# Editing a minibinder against an XRE family regulator

The starting design is a 94-residue minibinder that lays its strands against an XRE family transcriptional regulator from Hyphomicrobiales, possibly one domain of the full protein. All structures and binding outcomes here come from computation, not from measurement.

Target: MEARKLVGWNVRRLRVAEPYTIEELAEKAGVDGSFLARLERGQVNVGVVILDRLRRALGVRLTELFVEPAPGEKPPRPLPPGRRPRQSKSARR

Starting design: GDDDDDEDNKIYLFKVRNKKTGKTYYVLFITEKDDDGEDYLEMIIFDEDDEKIFFEAYDDDLSPDDAAKLALLTLAEIFNADVSDLEVYVLYAN

Predicted complex (target, then binder):
Amino acid sequence: MEARKLVGWNVRRLRVAEPYTIEELAEKAGVDGSFLARLERGQVNVGVVILDRLRRALGVRLTELFVEPAPGEKPPRPLPPGRRPRQSKSARR
Amino acid sequence: GDDDDDEDNKIYLFKVRNKKTGKTYYVLFITEKDDDGEDYLEMIIFDEDDEKIFFEAYDDDLSPDDAAKLALLTLAEIFNADVSDLEVYVLYAN
């Protein structure tokens, strides 16, 4: 699988598993939300700094970003809206 | 449409095991472009505890075989180990 598609597939898989919305992961990783959305679709190259930020935000090892899907394995589906706690930045955020 | 989509960077990921110590390292190579549009190579080494233990940038692009050799030599130097005690496994290279 092409590198940017593999990374995007894994970032989406891991984000959905947490779960995080795109906005929540982007904020945690210090990246732009629309950049993250394109990254998950395999539409952008990522550098080592972005990879390191994402794996730290997801709480995974770097190798988790390069797990190849089984042949024919389908990508994870996006979570529907409302799966996460409502805004909770009341305390000192 | 998208006939010139060769902007994908190269990424190599290796697992290197020291047979004598049982320790494992992960070595990431990633190509990026500088401000002039020329490729350069970054290497990052992580230990089993996800700690970054080495980082270096290189002007040359490398084949996966040459990158694996560089990873082995670098780890041997860092840890004063025999290269013959290091085993490399390709986790990803495209």

The binder's strand residues Ile11, Leu13, Leu28, Ile30, Ile44, Phe46 and Tyr92 cover a largely hydrophobic target surface that includes Ala3, Val48, Leu62 and Phe66. Binder loops hydrogen-bond to target Asn45, Arg55 and Arg61. Every edit is to the binder, and each mutant is compared with the parent sequence, the best design so far.

## L13T + Y92V

Problem: What follows from putting smaller, β-branched residues on two strands?

Solution: The pair is predicted to be severely damaging, and no reliable pose emerges. In the parent sequence, Leu13 rests on target Thr63 and Phe66, while Tyr92 lies against Ala3, Leu6 and Phe66 and hydrogen-bonds to the target backbone. Shrinking both probably uncovers Phe66, and valine cannot replace tyrosine's hydroxyl.

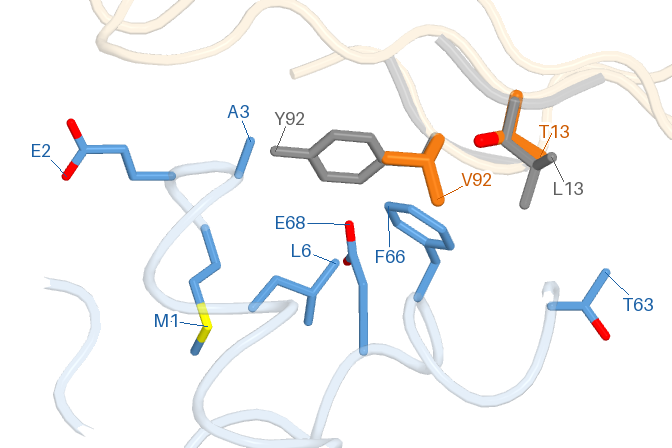
L13T + Y92V overlaid on the earlier pose near target Ala3, Leu6, Thr63 and Phe66, with old side chains gray, new ones orange and target residues blue. The close-ups each come from a single predicted structure, whose polar contacts are dashed; some don't hold up in repeat predictions, and the text doesn't count them.

## D8P + L13F

Problem: How do a loop proline and a strand phenylalanine affect the design?

Solution: Together they are expected to enhance affinity greatly, and this mutant becomes the parent sequence. Pro8 still touches target Glu2 and Arg4, without the negative charge that Asp8 placed beside Glu2. Phe13 keeps target Thr63 and Phe66 and also reaches Leu62. Elsewhere, binder Glu51 gains a salt bridge to target Arg56. Less repulsion and fuller packing could both contribute.

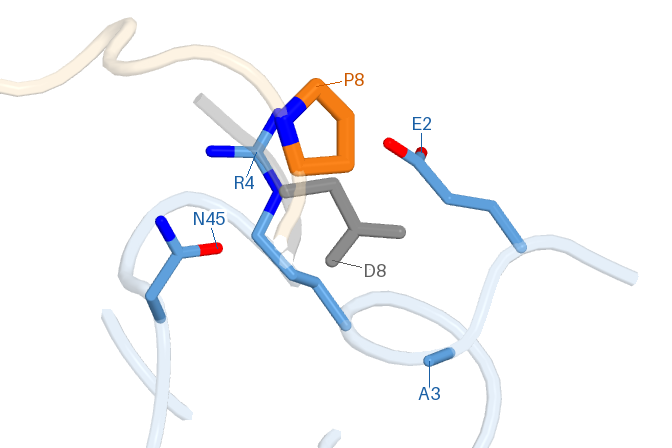
D8P beside target Glu2, Ala3, Arg4 and Asn45.

## I11M

Problem: Does methionine suit this position on the first strand?

Solution: I11M is predicted to boost binding and is carried forward. Ile11 touches target Ala3 and Phe66; Met11 keeps these and extends to Val7, Val46 and Leu51. Its longer, unbranched side chain appears to enter hydrophobic space that isoleucine leaves empty.

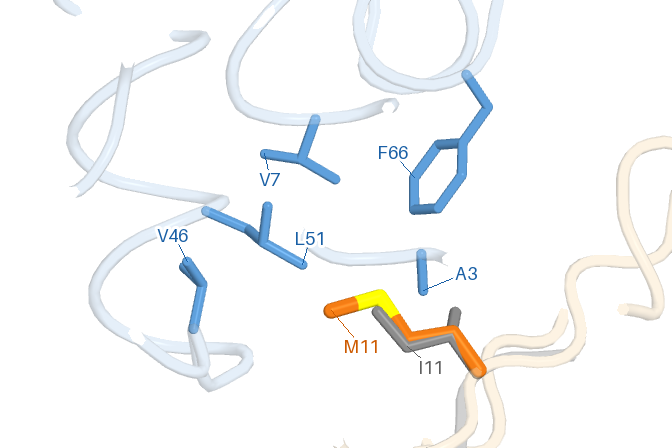
I11M among target Ala3, Val7, Val46, Leu51 and Phe66.

## F13Y + E51K

Problem: What comes of adding a ring hydroxyl and reversing a loop charge?

Solution: These edits are expected to reduce affinity. Tyr13 keeps phenylalanine's contacts with target Leu62, Thr63 and Phe66, but Lys51 loses the salt bridge to target Arg56. The reversed charge is the more visible explanation, although the hydroxyl may also fit poorly.

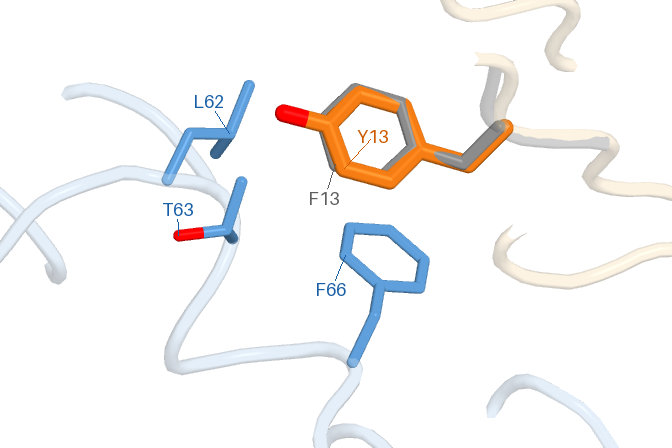
F13Y against target Leu62, Thr63 and Phe66.

## Y26E + E48W

Problem: Can a strand aromatic become acidic while a loop acid becomes aromatic?

Solution: The exchange is predicted to diminish binding sharply, leaving the placement uncertain. Tyr26 ordinarily leans on target Thr63, and glutamate lacks its flat packing surface. Glu48 bonds to target Arg61 through its backbone, which tryptophan could also do, though the bulky ring may disturb the loop.

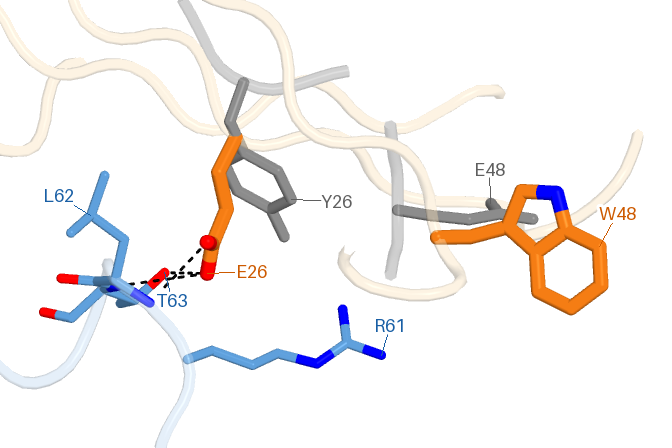
Y26E + E48W near target Arg61, Leu62 and Thr63.

## L28I + E51T

Problem: How does the design respond to isoleucine on the second strand and threonine in a loop?

Solution: A large reduction in affinity is expected. Leu28 only grazes target Val48, Leu51 and Phe66, and Ile28 grazes Leu62 instead. Neutral Thr51 gives up the salt bridge to target Arg56. That loss plausibly matters, but altered branching on the strand may share the cost.

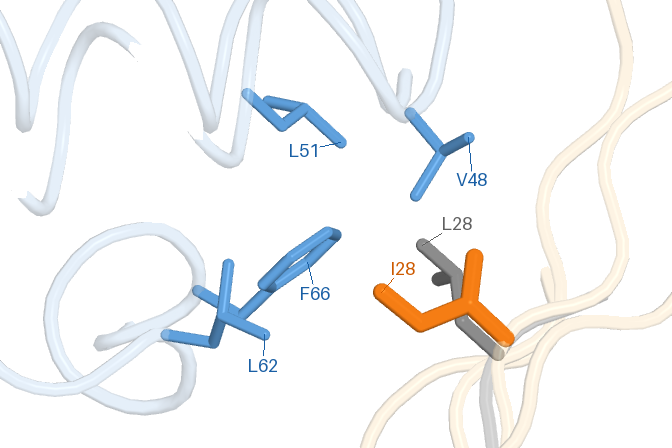
L28I near target Val48, Leu51, Leu62 and Phe66.

## F13H + D50E

Problem: What is the effect of a more polar ring and a longer acid?

Solution: This mutant is predicted to be highly damaging, with no dependable bound arrangement. Histidine is probably a poorer partner than Phe13 for target Leu62 and Phe66. Asp50 forms a salt bridge with target Arg61 and hydrogen bonds with Arg55 and the Leu62 backbone, a network that an extra methylene could strain.

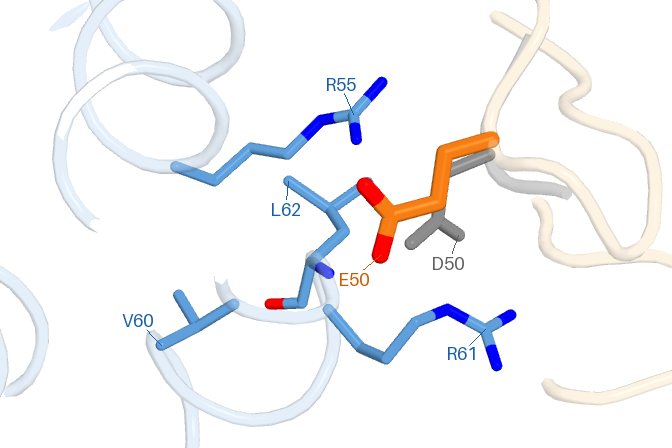
D50E overlaid on the earlier pose near target Arg55, Arg61 and Leu62.

## L91Y + N94T

Problem: What do these two edits near the binder's C-terminus do?

Solution: They are expected to reduce affinity substantially. Tyr91 packs against target Thr63, which Leu91 only brushes, and position 94 stays in faint contact with target Met1. These contacts do not explain the result.

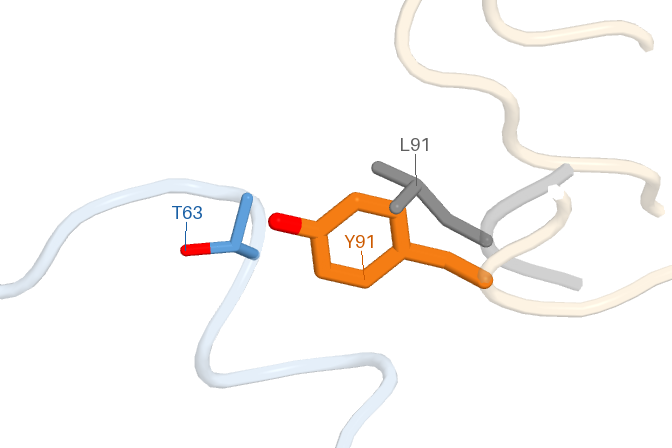
L91Y beside target Thr63.

## D50L + E51W

Problem: How do hydrophobic residues fare in place of neighbouring loop acids?

Solution: Binding is predicted to diminish drastically, and the complex cannot be modelled with confidence. Asp50 and Glu51 pair with target Arg61 and Arg56, respectively. Leucine and tryptophan cannot form salt bridges, so the arginines presumably lose their charge partners.

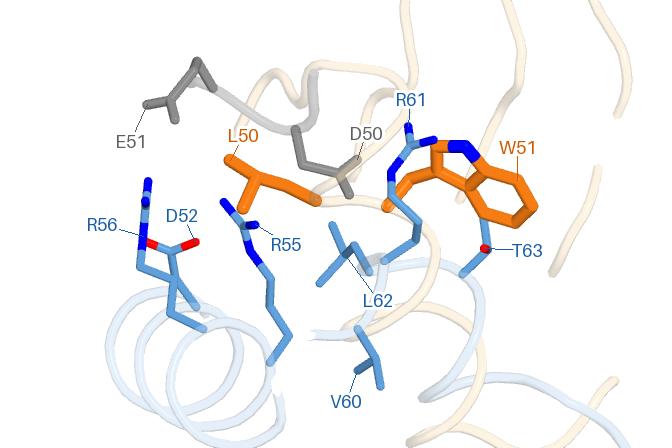
D50L + E51W overlaid on the earlier pose near target Arg55, Arg56 and Arg61.

## F13L

Problem: What happens when position 13 alone returns to leucine?

Solution: The reversion is predicted to be damaging. Leu13 holds target Thr63 and Phe66 but falls short of Leu62. This isolates a benefit of phenylalanine, probably its wider hydrophobic reach, without showing what D8P contributes.

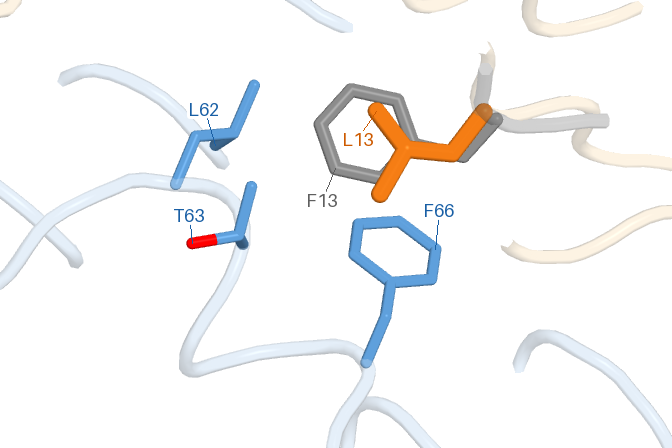
F13L facing target Leu62, Thr63 and Phe66.

## D3S + I30V

Problem: What results from neutralizing an N-terminal acid and trimming a strand residue?

Solution: The combination is expected to reduce affinity. Position 3 has no persistent target contact before or after, while position 30 shifts from target Gly47 to Val48. Binder Leu28, Glu32 and Glu42 gain contacts, but Met11 loses target Val46, Asp50 loses its hydrogen bond to Leu62, and Glu51 loses Arg56. The binder may be settling into a less favorable fit.

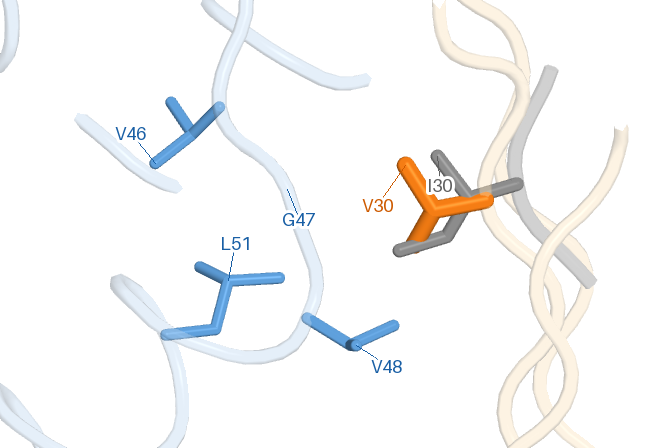
I30V near target Val46, Gly47, Val48 and Leu51.

## D3Q + E56K

Problem: How does making the binder less acidic at these two positions play out?

Solution: The pair is predicted to be advantageous and joins the parent sequence. Gln3 brushes target Gln43, Val44 and Asn45, whereas Asp3 has no lasting contact. Binder position 56, on the fourth strand, engages the target neither before nor after. Such light contact explains little, and neither edit can be credited alone.

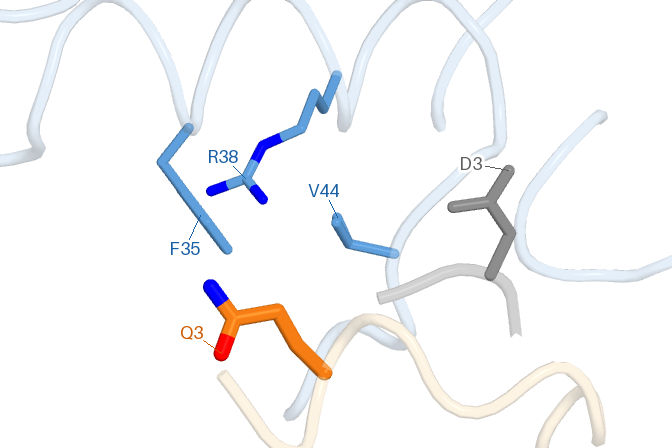
D3Q, with the old binder overlaid on the new pose, near target Phe35, Arg38 and Val44.

## F13L + F46W

Problem: What if one strand aromatic shrinks while another grows?

Solution: Affinity is expected to be greatly reduced. Leu13 again misses target Leu62, while Trp46 keeps phenylalanine's partners, Val48 and Leu62. Binder Met11 gains target Val7, but Ile30 loses Val48 and Asp50 loses its hydrogen bonds to Arg55 and Leu62. F13L alone costs less on an earlier parent sequence, suggesting that tryptophan's bulk adds to the harm.

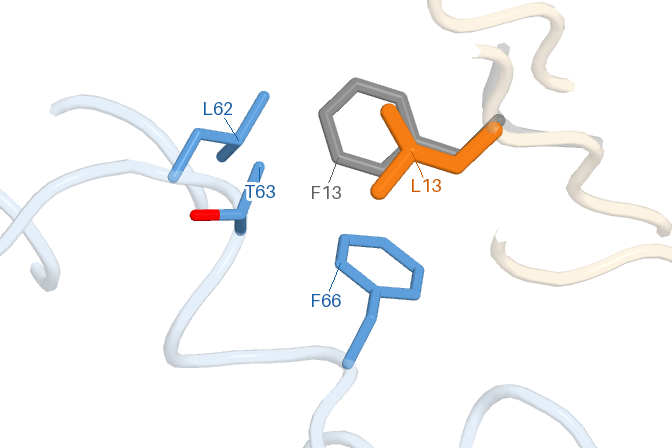
F13L next to target Leu62, Thr63 and Phe66.

## E32S + D50E

Problem: How does shortening one acid to serine while lengthening another turn out?

Solution: These edits are predicted to diminish binding markedly. Ser32 loses a faint contact with target Gly47. Glu50 keeps aspartate's polar contacts and adds a salt bridge to target Arg55, but no longer packs against Leu62. Binder Phe46 also loses target Val48, and Glu51 loses Arg56. The longer acid may shift its neighbours, though D50E is not isolated here.

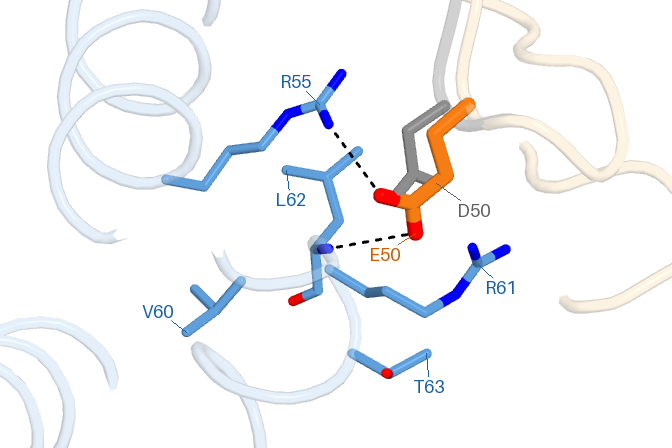
D50E among target Arg55, Arg61, Leu62 and Thr63.

## D6N + E51L

Problem: What is the consequence of replacing two loop acids with uncharged residues?

Solution: The predicted effect is strongly damaging, and no convincing pose remains. Asp6 only skims target Arg4, whereas Glu51 forms a salt bridge with target Arg56. Leucine's inability to make that pairing is the likelier cause, although weaker attraction to Arg4 could contribute.

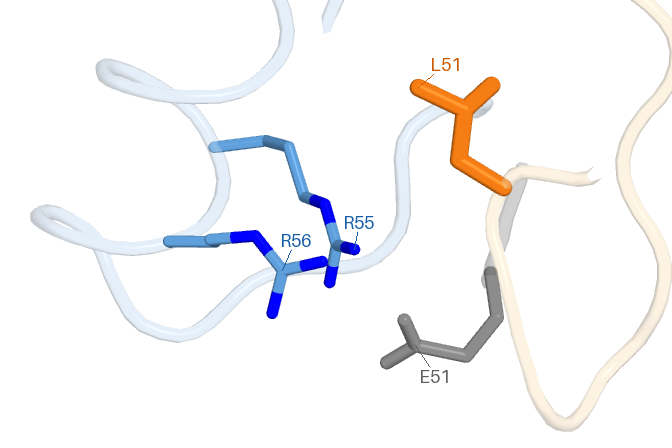
E51L overlaid on the earlier pose near target Arg55 and Arg56.

## E7Q + P8R

Problem: How do glutamine and arginine fare in the loop before the first strand?

Solution: They are expected to reduce affinity steeply, with the binder's position left unresolved. Glu7 bonds to target Asn45 through its backbone, which glutamine could preserve. Pro8 sits against target Glu2 and Arg4; arginine there removes proline's rigidity and might repel Arg4.

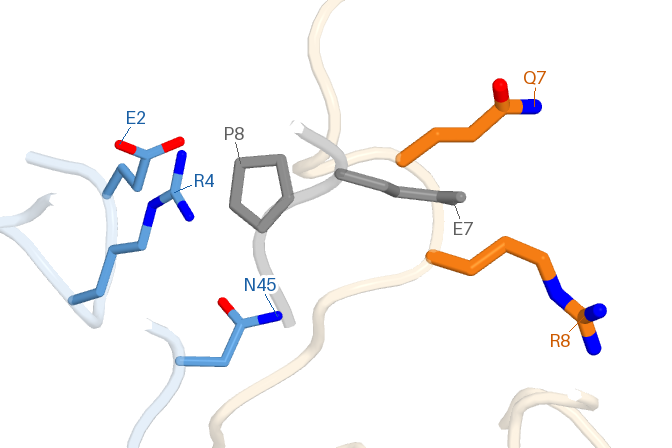
E7Q + P8R overlaid on the earlier pose near target Glu2, Arg4 and Asn45.

## N9R + L28P

Problem: What do a loop arginine and a strand proline bring?

Solution: This mutant is predicted to diminish binding severely and yields no trustworthy pose. Asn9 hydrogen-bonds to target Asn45 and the Val46 backbone, an arrangement arginine may be too long to keep. Leu28 makes little target contact, but proline lacks a backbone NH and could disrupt the binder's own sheet.

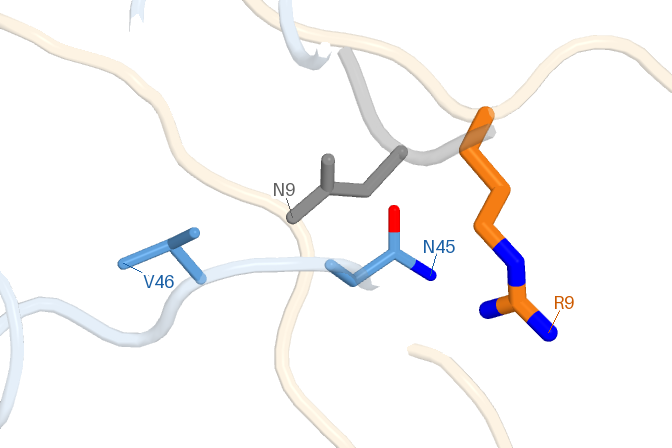
N9R beside target Asn45 and Val46.

## The resulting design

The best design carries D3Q + D8P + I11M + L13F + E56K. It is expected to enhance affinity greatly over the start, and its interface is modelled with confidence.

Final design: GDQDDDEPNKMYFFKVRNKKTGKTYYVLFITEKDDDGEDYLEMIIFDEDDEKIFFKAYDDDLSPDDAAKLALLTLAEIFNADVSDLEVYVLYAN

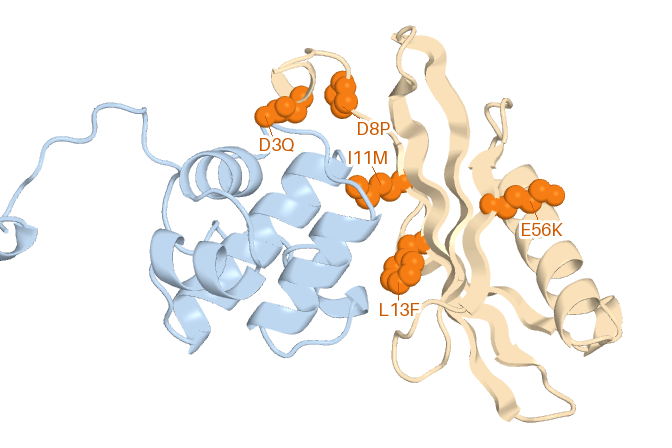
The final complex, with the target pale blue, the binder pale orange and side chains that differ from the start as orange spheres.

## What this target wants from a binder

The predictions favor well-fitted hydrophobic side chains on the binder's strands. The clearest cases are flexible Met11, reaching target Ala3, Val46, Leu51 and Phe66, and aromatic Phe13, spanning Leu62, Thr63 and Phe66. Binder Ile30, Ile44 and Phe46 cover target Val48, while Tyr26 and Tyr92 supply rings against target Thr63 and Ala3, respectively.

Around this patch, the predictions favor acids facing target arginines: binder Asp50 with Arg61, Glu51 with Arg56, and Asp4 with Arg38. Near target Glu2, uncharged Pro8 is part of the favored design, as is neighbouring Asn9, which hydrogen-bonds to target Asn45 and Val46.

The predictions argue against smaller or more polar residues at binder position 13, a longer or uncharged residue at 50, loss of the acid at 51, extra bulk at 46, and proline within a strand. Apart from the preference for phenylalanine over leucine at 13, these cautions rest on paired edits, so each one's individual weight remains uncertain.